Mutations in a nanobody modelled against a Bergeyella zoohelcum DUF4286 protein

The starting design was a 119-residue nanobody (VHH) with no reliably defined position on its target, a DUF4286 domain-containing protein from Bergeyella zoohelcum. All structures and outcomes were computed rather than measured, so every statement about binding is a prediction.

Target sequence: MAILSVSFHATPEKIEDWKVYLQGSVMPWAKNFCGEKRVLLSEIETEVVAEGKNYNLLLFFDNATLRNHFFDEKIALLIKDITATFGNEVMVFPSKLNQI

Starting nanobody sequence: QVQLVESGGGLVQAGGSLRLSCTASGRDISFDLMAWFRQAPGKEREFLATVNLDTGNIYYMDSVKGRFTISRDKGKNTVYLQMDSLKPEDTAVYYCTAYDPDYNRKLYWGQGTQVTVSS

The predicted pose of the binder on its target:
């Protein structure tokens, strides 16, 4: 089991637009590739004064080869689309995770 | 110039139904997402539901699932929100949004339509 973690930060001005994009485009796209049970979306809880909201998307893959292929092809395109739509108002931070 | 026009709001008694519509008009544009929000007095704007116009996929927030139904016109550019079993807490201004990925890569917002549910 290999994991891809994708964190997002949306500024206050774009939180509402981001929710539409996230729930309407990113989530269905992720579920279509990974399967419905292999995608987990969370809002990141923070105690510090928030300048926006943070979200985390976990994607689960059978192996690292599939995860790395998805990262190299699909995540790069997702970041380009998000940047084109939101500029610096939504930041994207992908990480490859291995179970220990 | 892209415009979103909501209609169908009004006054209704609790337990009643309303059908909102949102029509996108303007230049030669193609939306792939449309969504509904609402804002009650003194509260933050609440996301309700979205439809992907390319895939037909629909998502509802739990607060409205089972009572509200989002649907679309066969020709696209029009999305509906069927609201059943309305409650006084559904009283709000309802907003439509739409996303154009090809031309402007921008979300557009309508002006809103008032829904008032009396007890």
């Amino acid at each position: 089991m290999a994991i891809l973690s994708v964190s997002f930060h949306a500024t206050p001005e774009k939180i509402e637009d981001w929710k539409v994009y996230l729930q309407g485009s990113v989530m269905p796209w992720a579920k279509n590739f990974c399967g419905e049970k292999r995608v987990l979306l969370s809002e990141i809880e923070t105690e510090v004064v928030a300048e926006g909201k943070n979200y985390n998307l976990l994607l689960f893959f059978d192996n690292a080869t599939l995860r790395n292929h998805f990262f190299d092809e699909k995540i790069a395109l997702l970041i380009k689309d998000i940047t084109a739509t939101f500029g610096n108002e939504v930041m994207v931070f992908p990480s490859k995770l291995n179970q220990i | 110039q892209v415009q979103l026009v909501e209609s169908g709001g009004g006054l209704v008694q609790a337990g009643g139904s309303l059908r909102l519509s949102c029509t996108a008009s303007g230049r030669d544009i193609s939306f792939d997402l449309m969504a509904w929000f609402r804002q009650a007095p003194g509260k933050e704007r609440e996301f309700l539901a979205t439809v992907n116009l390319d895939t037909g996929n629909i998502y509802y927030m739990d607060s409205v699932k089972g009572r509200f139904t989002i649907s679309r016109d066969k020709g696209k550019n029009t999305v509906y929100l069927q609201m059943d079993s309305l409650k006084p807490e559904d009283t709000a201004v309802y907003y439509c949004t739409a996303y154009d990925p090809d031309y402007n890569r921008k979300l557009y917002w309508g002006q809103g339509t008032q829904v008032t549910v009396s007890s």

Residues are numbered sequentially along each chain, not by an antibody convention. Mutations always refer to the binder. Each candidate was built on and compared with the baseline, the best design up to that point.

The T97Y/L107E candidate, altered twice in CDR3, was compared with the starting design, and its predicted binding was worse. It replaced a small polar side chain with an aromatic one and a hydrophobic side chain with an acid. Neither design docked convincingly, so no contact could account for the difference.

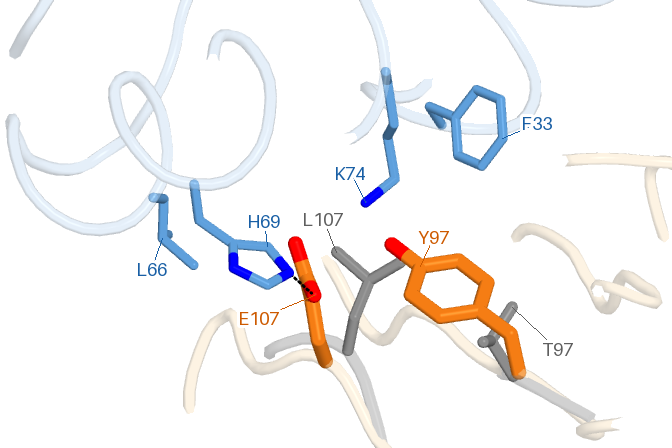
T97Y/L107E near target Phe33, Leu66, His69 and Lys74, with the old binder laid onto the new pose; in all close-ups, old side chains are gray, new ones orange and target residues blue. In every panel, a dashed line is a polar contact in that particular model; only those that persist from model to model count as bonds in the text.

With S30T, in CDR1, engagement with the target was predicted to weaken. Threonine kept the hydroxyl of serine and added a methyl group, but the binder's placement remained uncertain and the decline had no evident structural cause.

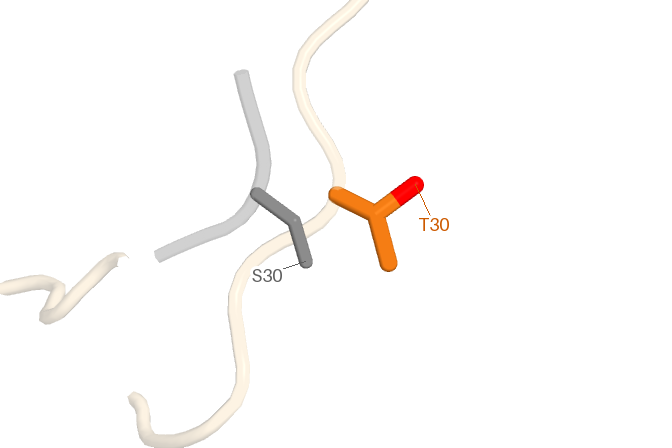
S30T, with no target residue close enough to be drawn.

For Y99W/L107N, modelled affinity fell relative to the baseline. The pair enlarged one CDR3 aromatic and exchanged a leucine for a polar amide. Again there was no dependable complex in which to separate their effects.

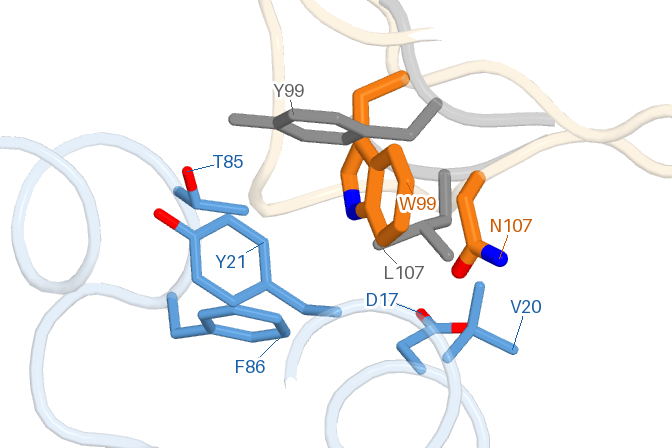
Y99W/L107N with target Asp17, Val20, Tyr21, Thr85 and Phe86.

The computed verdict on D54N/R105G was unfavorable. These mutations removed a negative charge from CDR2 and a positive charge from CDR3, without producing a well-defined interface. The starting design remained the baseline.

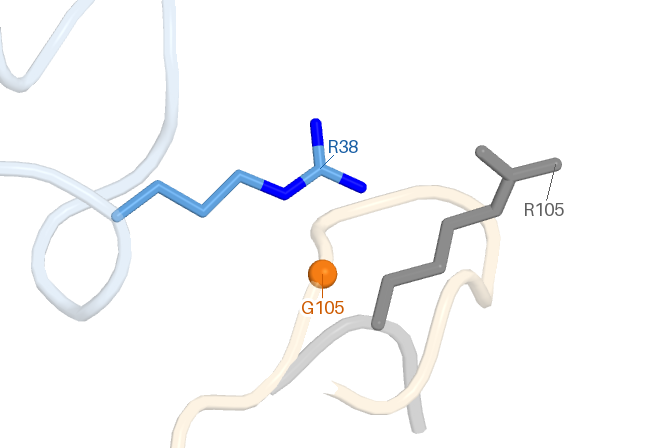
R105G near target Arg38, with the old binder laid onto the new pose.

Changing the binder by R105H/L107I brought a large predicted enhancement. Where there had been no settled arrangement, the nanobody now sat against a helical surface of the target. In CDR3, His105 rested on target Ala84 and Thr85, while Ile107 contacted target Asp17, Val20 and Phe86. A branched hydrocarbon plausibly suited the nonpolar valine and phenylalanine, although the original leucine was similarly hydrophobic and neither mutation could be credited alone. Both were carried into the new baseline.

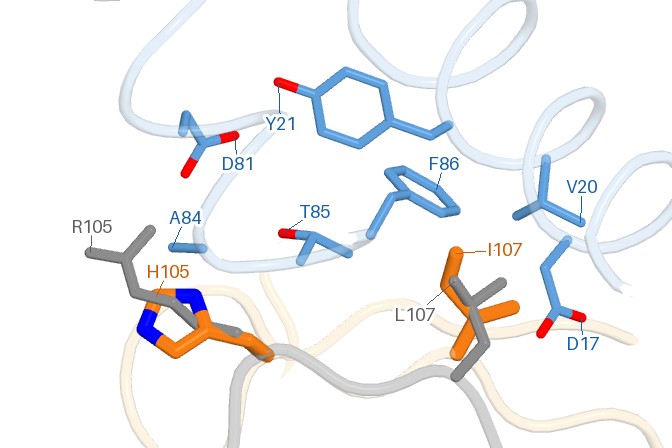
R105H/L107I with target Asp17, Val20, Tyr21, Ala84, Thr85 and Phe86.

The T97D/Y99W substitutions sharply reduced predicted affinity. In the baseline, binder Thr97 lay against target Val20, and binder Tyr99 lay against target Tyr21 and Thr85, with a hydrogen bond to the latter. The candidate no longer docked reliably. An acid beside a valine could have been costly, as could a bulkier ring lacking the tyrosine hydroxyl.

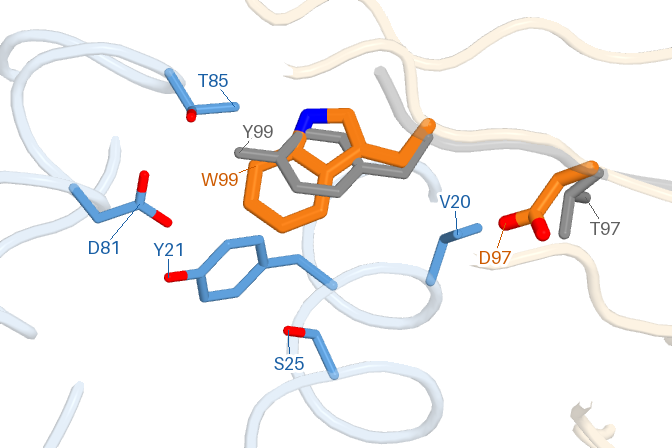
T97D/Y99W laid onto the earlier design's pose, with target Val20, Tyr21 and Thr85.

When H105S/I107R was set against the baseline, its predicted binding was far worse. The contacts of His105 with target Ala84 and Thr85, and of Ile107 with target Asp17, Val20 and Phe86, gave way to an uncertain placement. Serine offered less surface for packing, and arginine brought a charge to a largely nonpolar patch. Either might have been responsible.

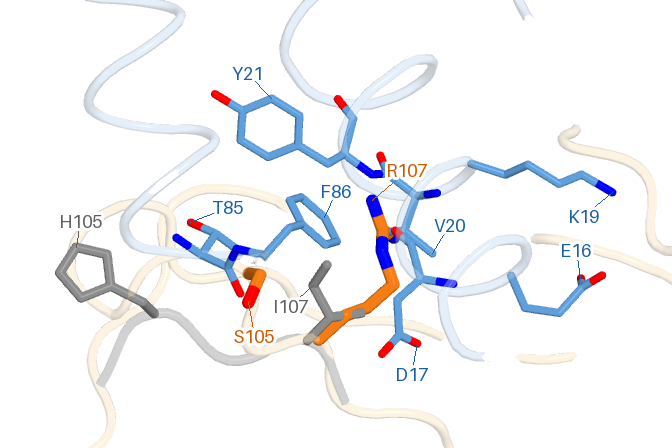
H105S/I107R laid onto the earlier design's pose, with target Asp17, Val20, Thr85 and Phe86.

Engagement of the T97F/H105I candidate was expected to fade markedly. Thr97 had touched target Val20 and His105 had touched target Ala84 and Thr85, but their replacements supported no clear binding geometry. Both were more hydrophobic, so simply adding nonpolar surface did not appear to help.

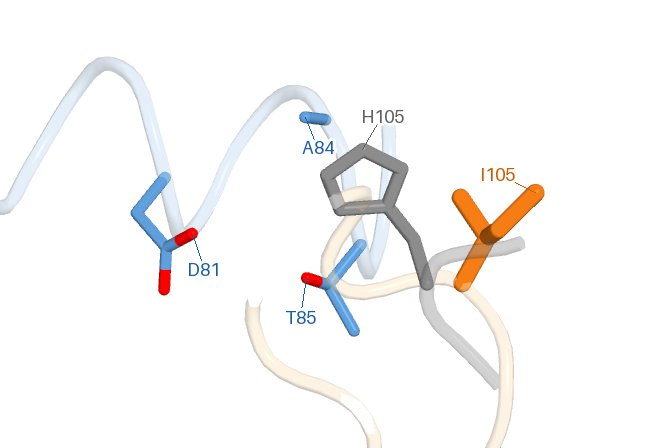
H105I laid onto the earlier design's pose, with target Asp81, Ala84 and Thr85.

For L33W/Y99F, computed affinity dropped steeply, and the complex became ill-defined. Binder Leu33, in CDR1, had fitted against target Gly24 and Ser25, where the helix backbone can be approached closely and tryptophan may have been too large. Phenylalanine at 99 also lacked the hydroxyl that had bonded to target Thr85. The two effects were not separated.

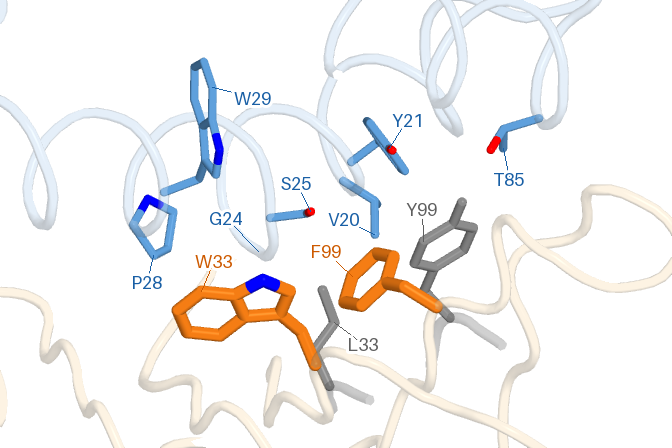
L33W/Y99F with target Val20, Tyr21, Gly24, Ser25 and Thr85.

The predicted verdict on P101K was strongly favorable. Pro101, in CDR3, had made no consistent contact with the target, whereas Lys101 formed a salt bridge with target Asp81. The long, positively charged side chain apparently put an idle position to use, and removing proline may also have relaxed the loop. Binder His105 lost its contact with target Thr85, but the mutation was retained and the baseline became P101K/R105H/L107I.

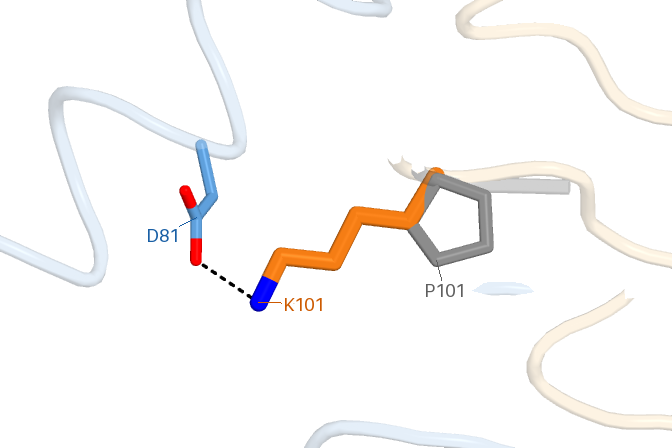
P101K with target Asp81.

Introducing T97M led to a severe impairment of predicted binding. Threonine had nestled against target Val20, and with methionine the binder had no dependable position. Since methionine is chemically compatible with valine, limited room was the likelier explanation, consistent with the poor showing of the paired mutations that had placed larger residues here.

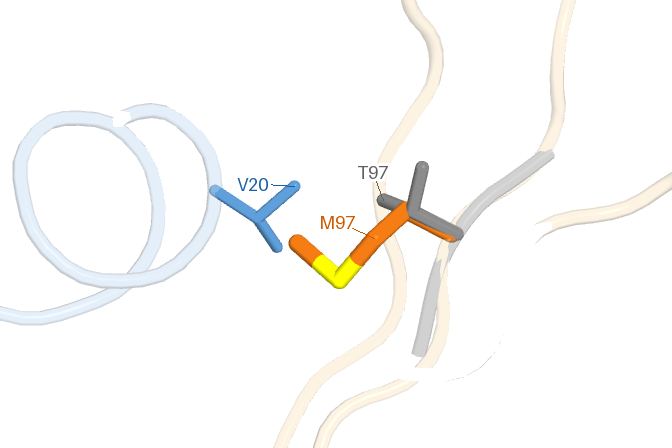
T97M laid onto the earlier design's pose, with target Val20.

The Y99L substitution was about neutral for predicted affinity. Leucine kept the contact with target Tyr21 but gave up both the packing and the hydrogen bond with target Thr85. Elsewhere, binder Lys101 lost its salt bridge to target Asp81 and settled against Tyr21, and binder His105 regained target Thr85. The new packing may have offset the lost polar interactions, suggesting that neither was indispensable. The baseline kept Tyr99.

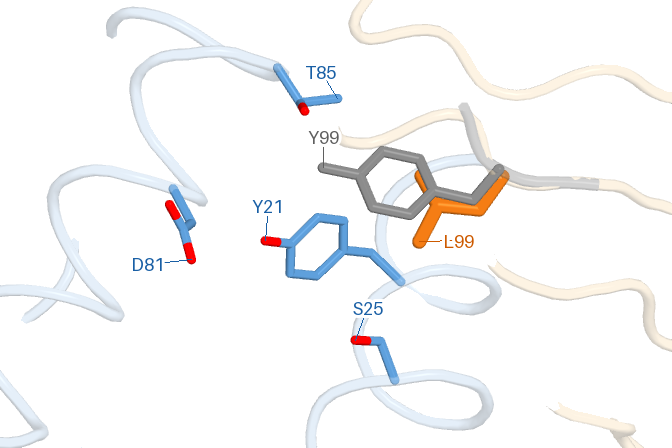
Y99L with target Tyr21, Ser25, Asp81 and Thr85.

Y59F, in CDR2, was assessed against the baseline, and its modelled binding was much worse. Tyr59 had contacted target Pro28 and Lys31 and formed a hydrogen bond with the lysine, whereas Phe59 kept only Pro28. Because the mutation removed just the hydroxyl, that group appeared to be an important polar anchor.

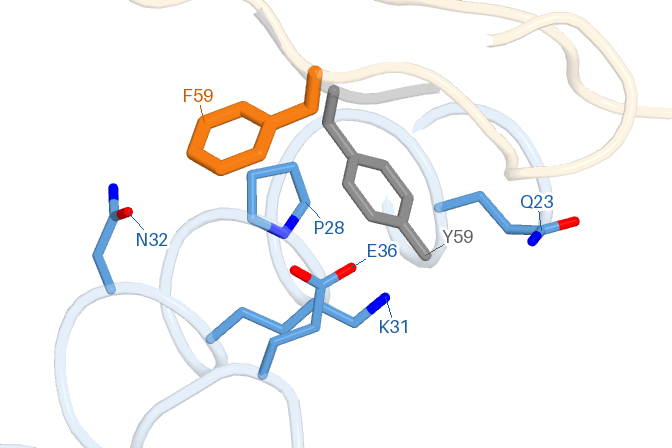
Y59F with target Gln23, Pro28 and Lys31.

With Y99N, engagement was predicted to diminish greatly. The contacts of Tyr99 with target Tyr21 and Thr85 were replaced by no well-supported interface. Asparagine can form hydrogen bonds but is short and polar. Given that leucine had been tolerated, position 99 seemed to need hydrophobic surface against Tyr21 more than a hydrogen-bonding group.

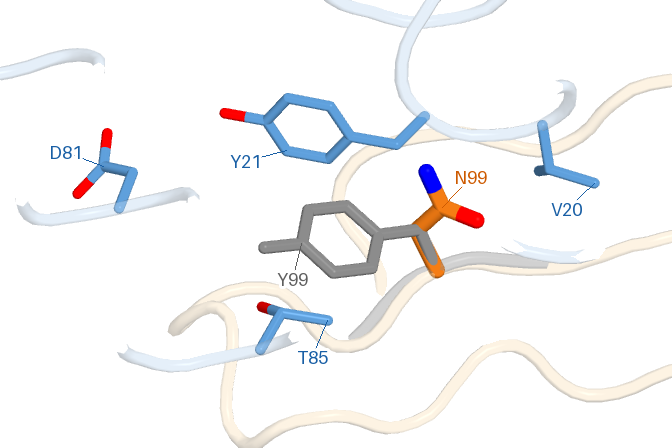
Y99N laid onto the earlier design's pose, with target Val20, Tyr21, Asp81 and Thr85.

For Y59F/Y99M, expected affinity fell far below the baseline. Phe59 still touched target Pro28 and Lys31 but made no hydrogen bond, and Met99 retained target Tyr21 while losing Thr85. Binder Lys101 lost its salt bridge to target Asp81, and binder His105 moved from target Ala84 to Thr85. Y59F alone had already caused a large predicted loss, so this candidate said little about methionine.

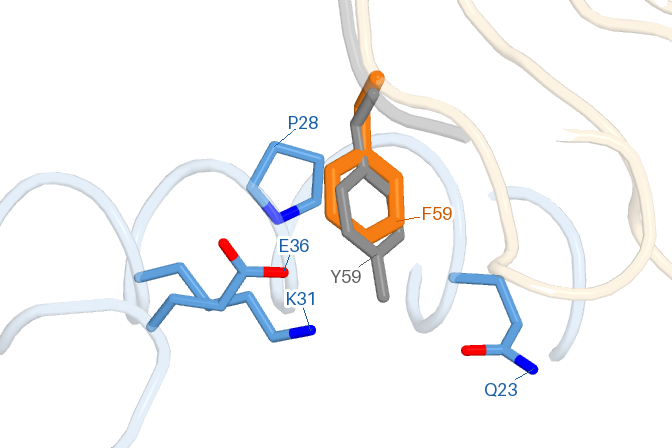
Y59F with target Gln23, Pro28, Lys31 and Glu36.

The computed verdict on Y99N/K101R was strongly unfavorable. Without a stable placement, neither the packing of binder position 99 on target Tyr21 and Thr85 nor the salt bridge from position 101 to target Asp81 could be recognized. Y99N had been enough to unsettle the complex, leaving open whether arginine could stand in for lysine.

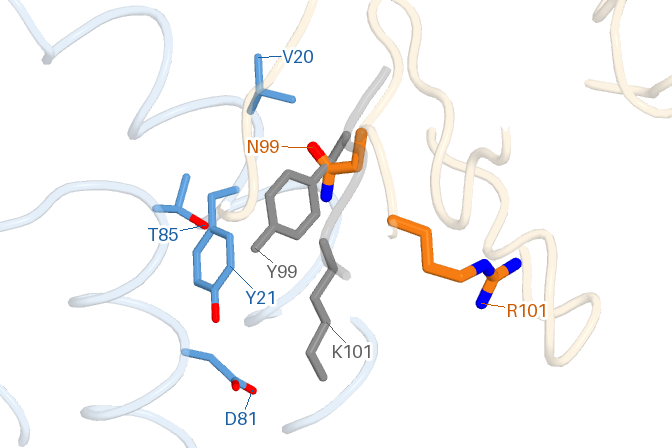
Y99N/K101R laid onto the earlier design's pose, with target Tyr21, Asp81 and Thr85.

Changing the binder by H105R, which restored the original residue, had essentially no net effect on predicted binding. His105 had contacted only target Ala84. Arginine kept that contact and added a salt bridge to target Asp81, along with packing and a hydrogen bond to Thr85. The extra interactions may have been offset by the cost of desolvating and ordering a flexible side chain, or been redundant with binder Lys101. The result hinted that L107I had mattered more in the earlier R105H/L107I pair, though Lys101 had been absent then. His105 was kept.

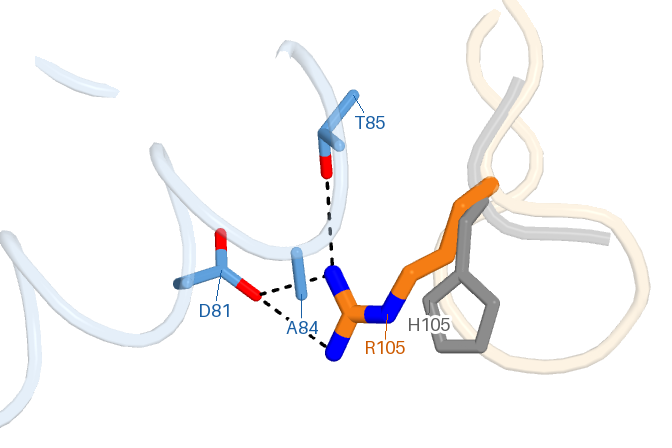
H105R with target Asp81, Ala84 and Thr85.

The I107Y substitution greatly reduced modelled affinity. Isoleucine had sat against target Asp17, Val20 and Phe86, and with tyrosine the binder could not be placed with any certainty. No new contacts were available to explain this, but a hydroxyl pushed into that mostly nonpolar patch might have lacked space or a bonding partner.

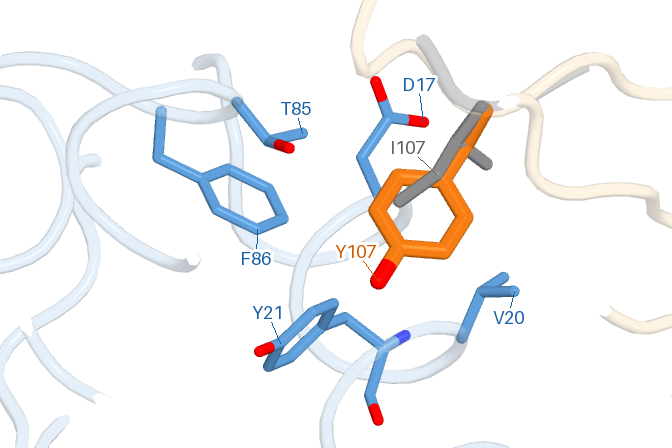
I107Y laid onto the earlier design's pose, with target Asp17, Val20, Tyr21 and Phe86.

I107F was compared with the baseline, and its predicted binding was better. Phenylalanine preserved the contacts with target Asp17, Val20 and Phe86 and also reached Tyr21, joining a pair of target aromatics. The contrast with tyrosine suggested that the hydroxyl, rather than the ring, had been the obstacle.

The binder also shifted on the target. Its Leu33 and Ala35 gained contact with target Val20, Leu33 left target Ser25, and its Phe37 exchanged target Lys19 for Glu16. A close approach of like charges, binder Glu44 and target Glu43, disappeared. The gain may therefore have come partly from this reseating, and the mutation was carried forward.

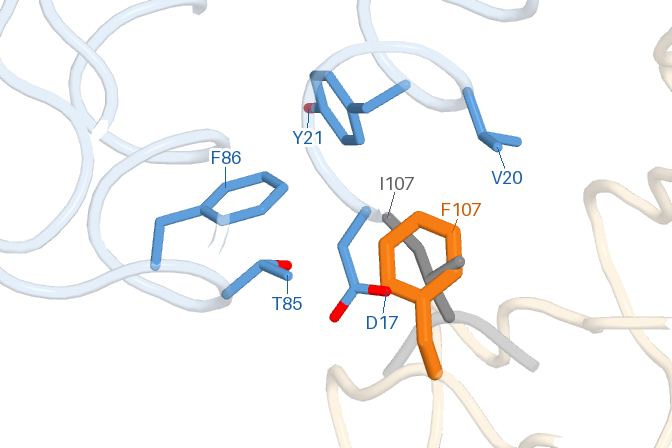
I107F with target Asp17, Val20, Tyr21, Thr85 and Phe86.

The best design overall thus differed from the start by P101K/R105H/L107F. It had a confidently modelled interface and was predicted to bind far better than the starting nanobody.

Final nanobody sequence: QVQLVESGGGLVQAGGSLRLSCTASGRDISFDLMAWFRQAPGKEREFLATVNLDTGNIYYMDSVKGRFTISRDKGKNTVYLQMDSLKPEDTAVYYCTAYDKDYNHKFYWGQGTQVTVSS

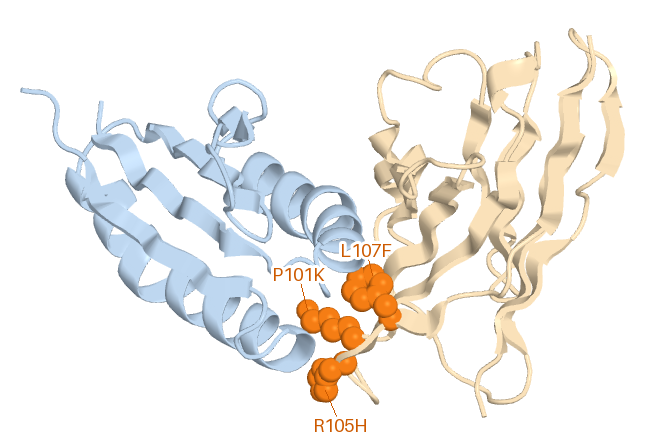
The final complex, with the target in pale blue, the binder in pale orange and side chains that differ from the start as orange spheres.

Taken together, the predictions favored hydrophobic coverage of the target's helical surface around Val20, Tyr21 and Phe86. Binder position 107 did best with phenylalanine, followed by isoleucine. Position 99 suited tyrosine or leucine against target Tyr21, and position 97 was best left as a compact threonine. Binder Leu33, Ala35, Phe37 and Phe47 completed the packing around target Val20, although none was varied alone.

Polar contacts were favored around this core. Lysine at binder position 101 paired with target Asp81, and position 59 called for a tyrosine with its hydroxyl, which bonded to target Gln23 in the final model and to Lys31 earlier. Position 105 accepted histidine or arginine and was not a main contact in the final complex. The unmutated framework contributed a salt bridge from binder Arg45 to target Glu16 and a hydrogen bond from binder Trp109 to target Asp17. In CDR2, binder Thr50, Asn52 and Asn57 met target Gln23, the Gly24 backbone and Pro28, respectively.

The predictions argued most directly against methionine at binder position 97, asparagine at 99, tyrosine at 107 and loss of the hydroxyl at 59. Charged residues at 97 or 107 and tryptophan at 33 or 99 also appeared in poorly performing candidates, but only alongside other mutations, so the case for avoiding them was less certain.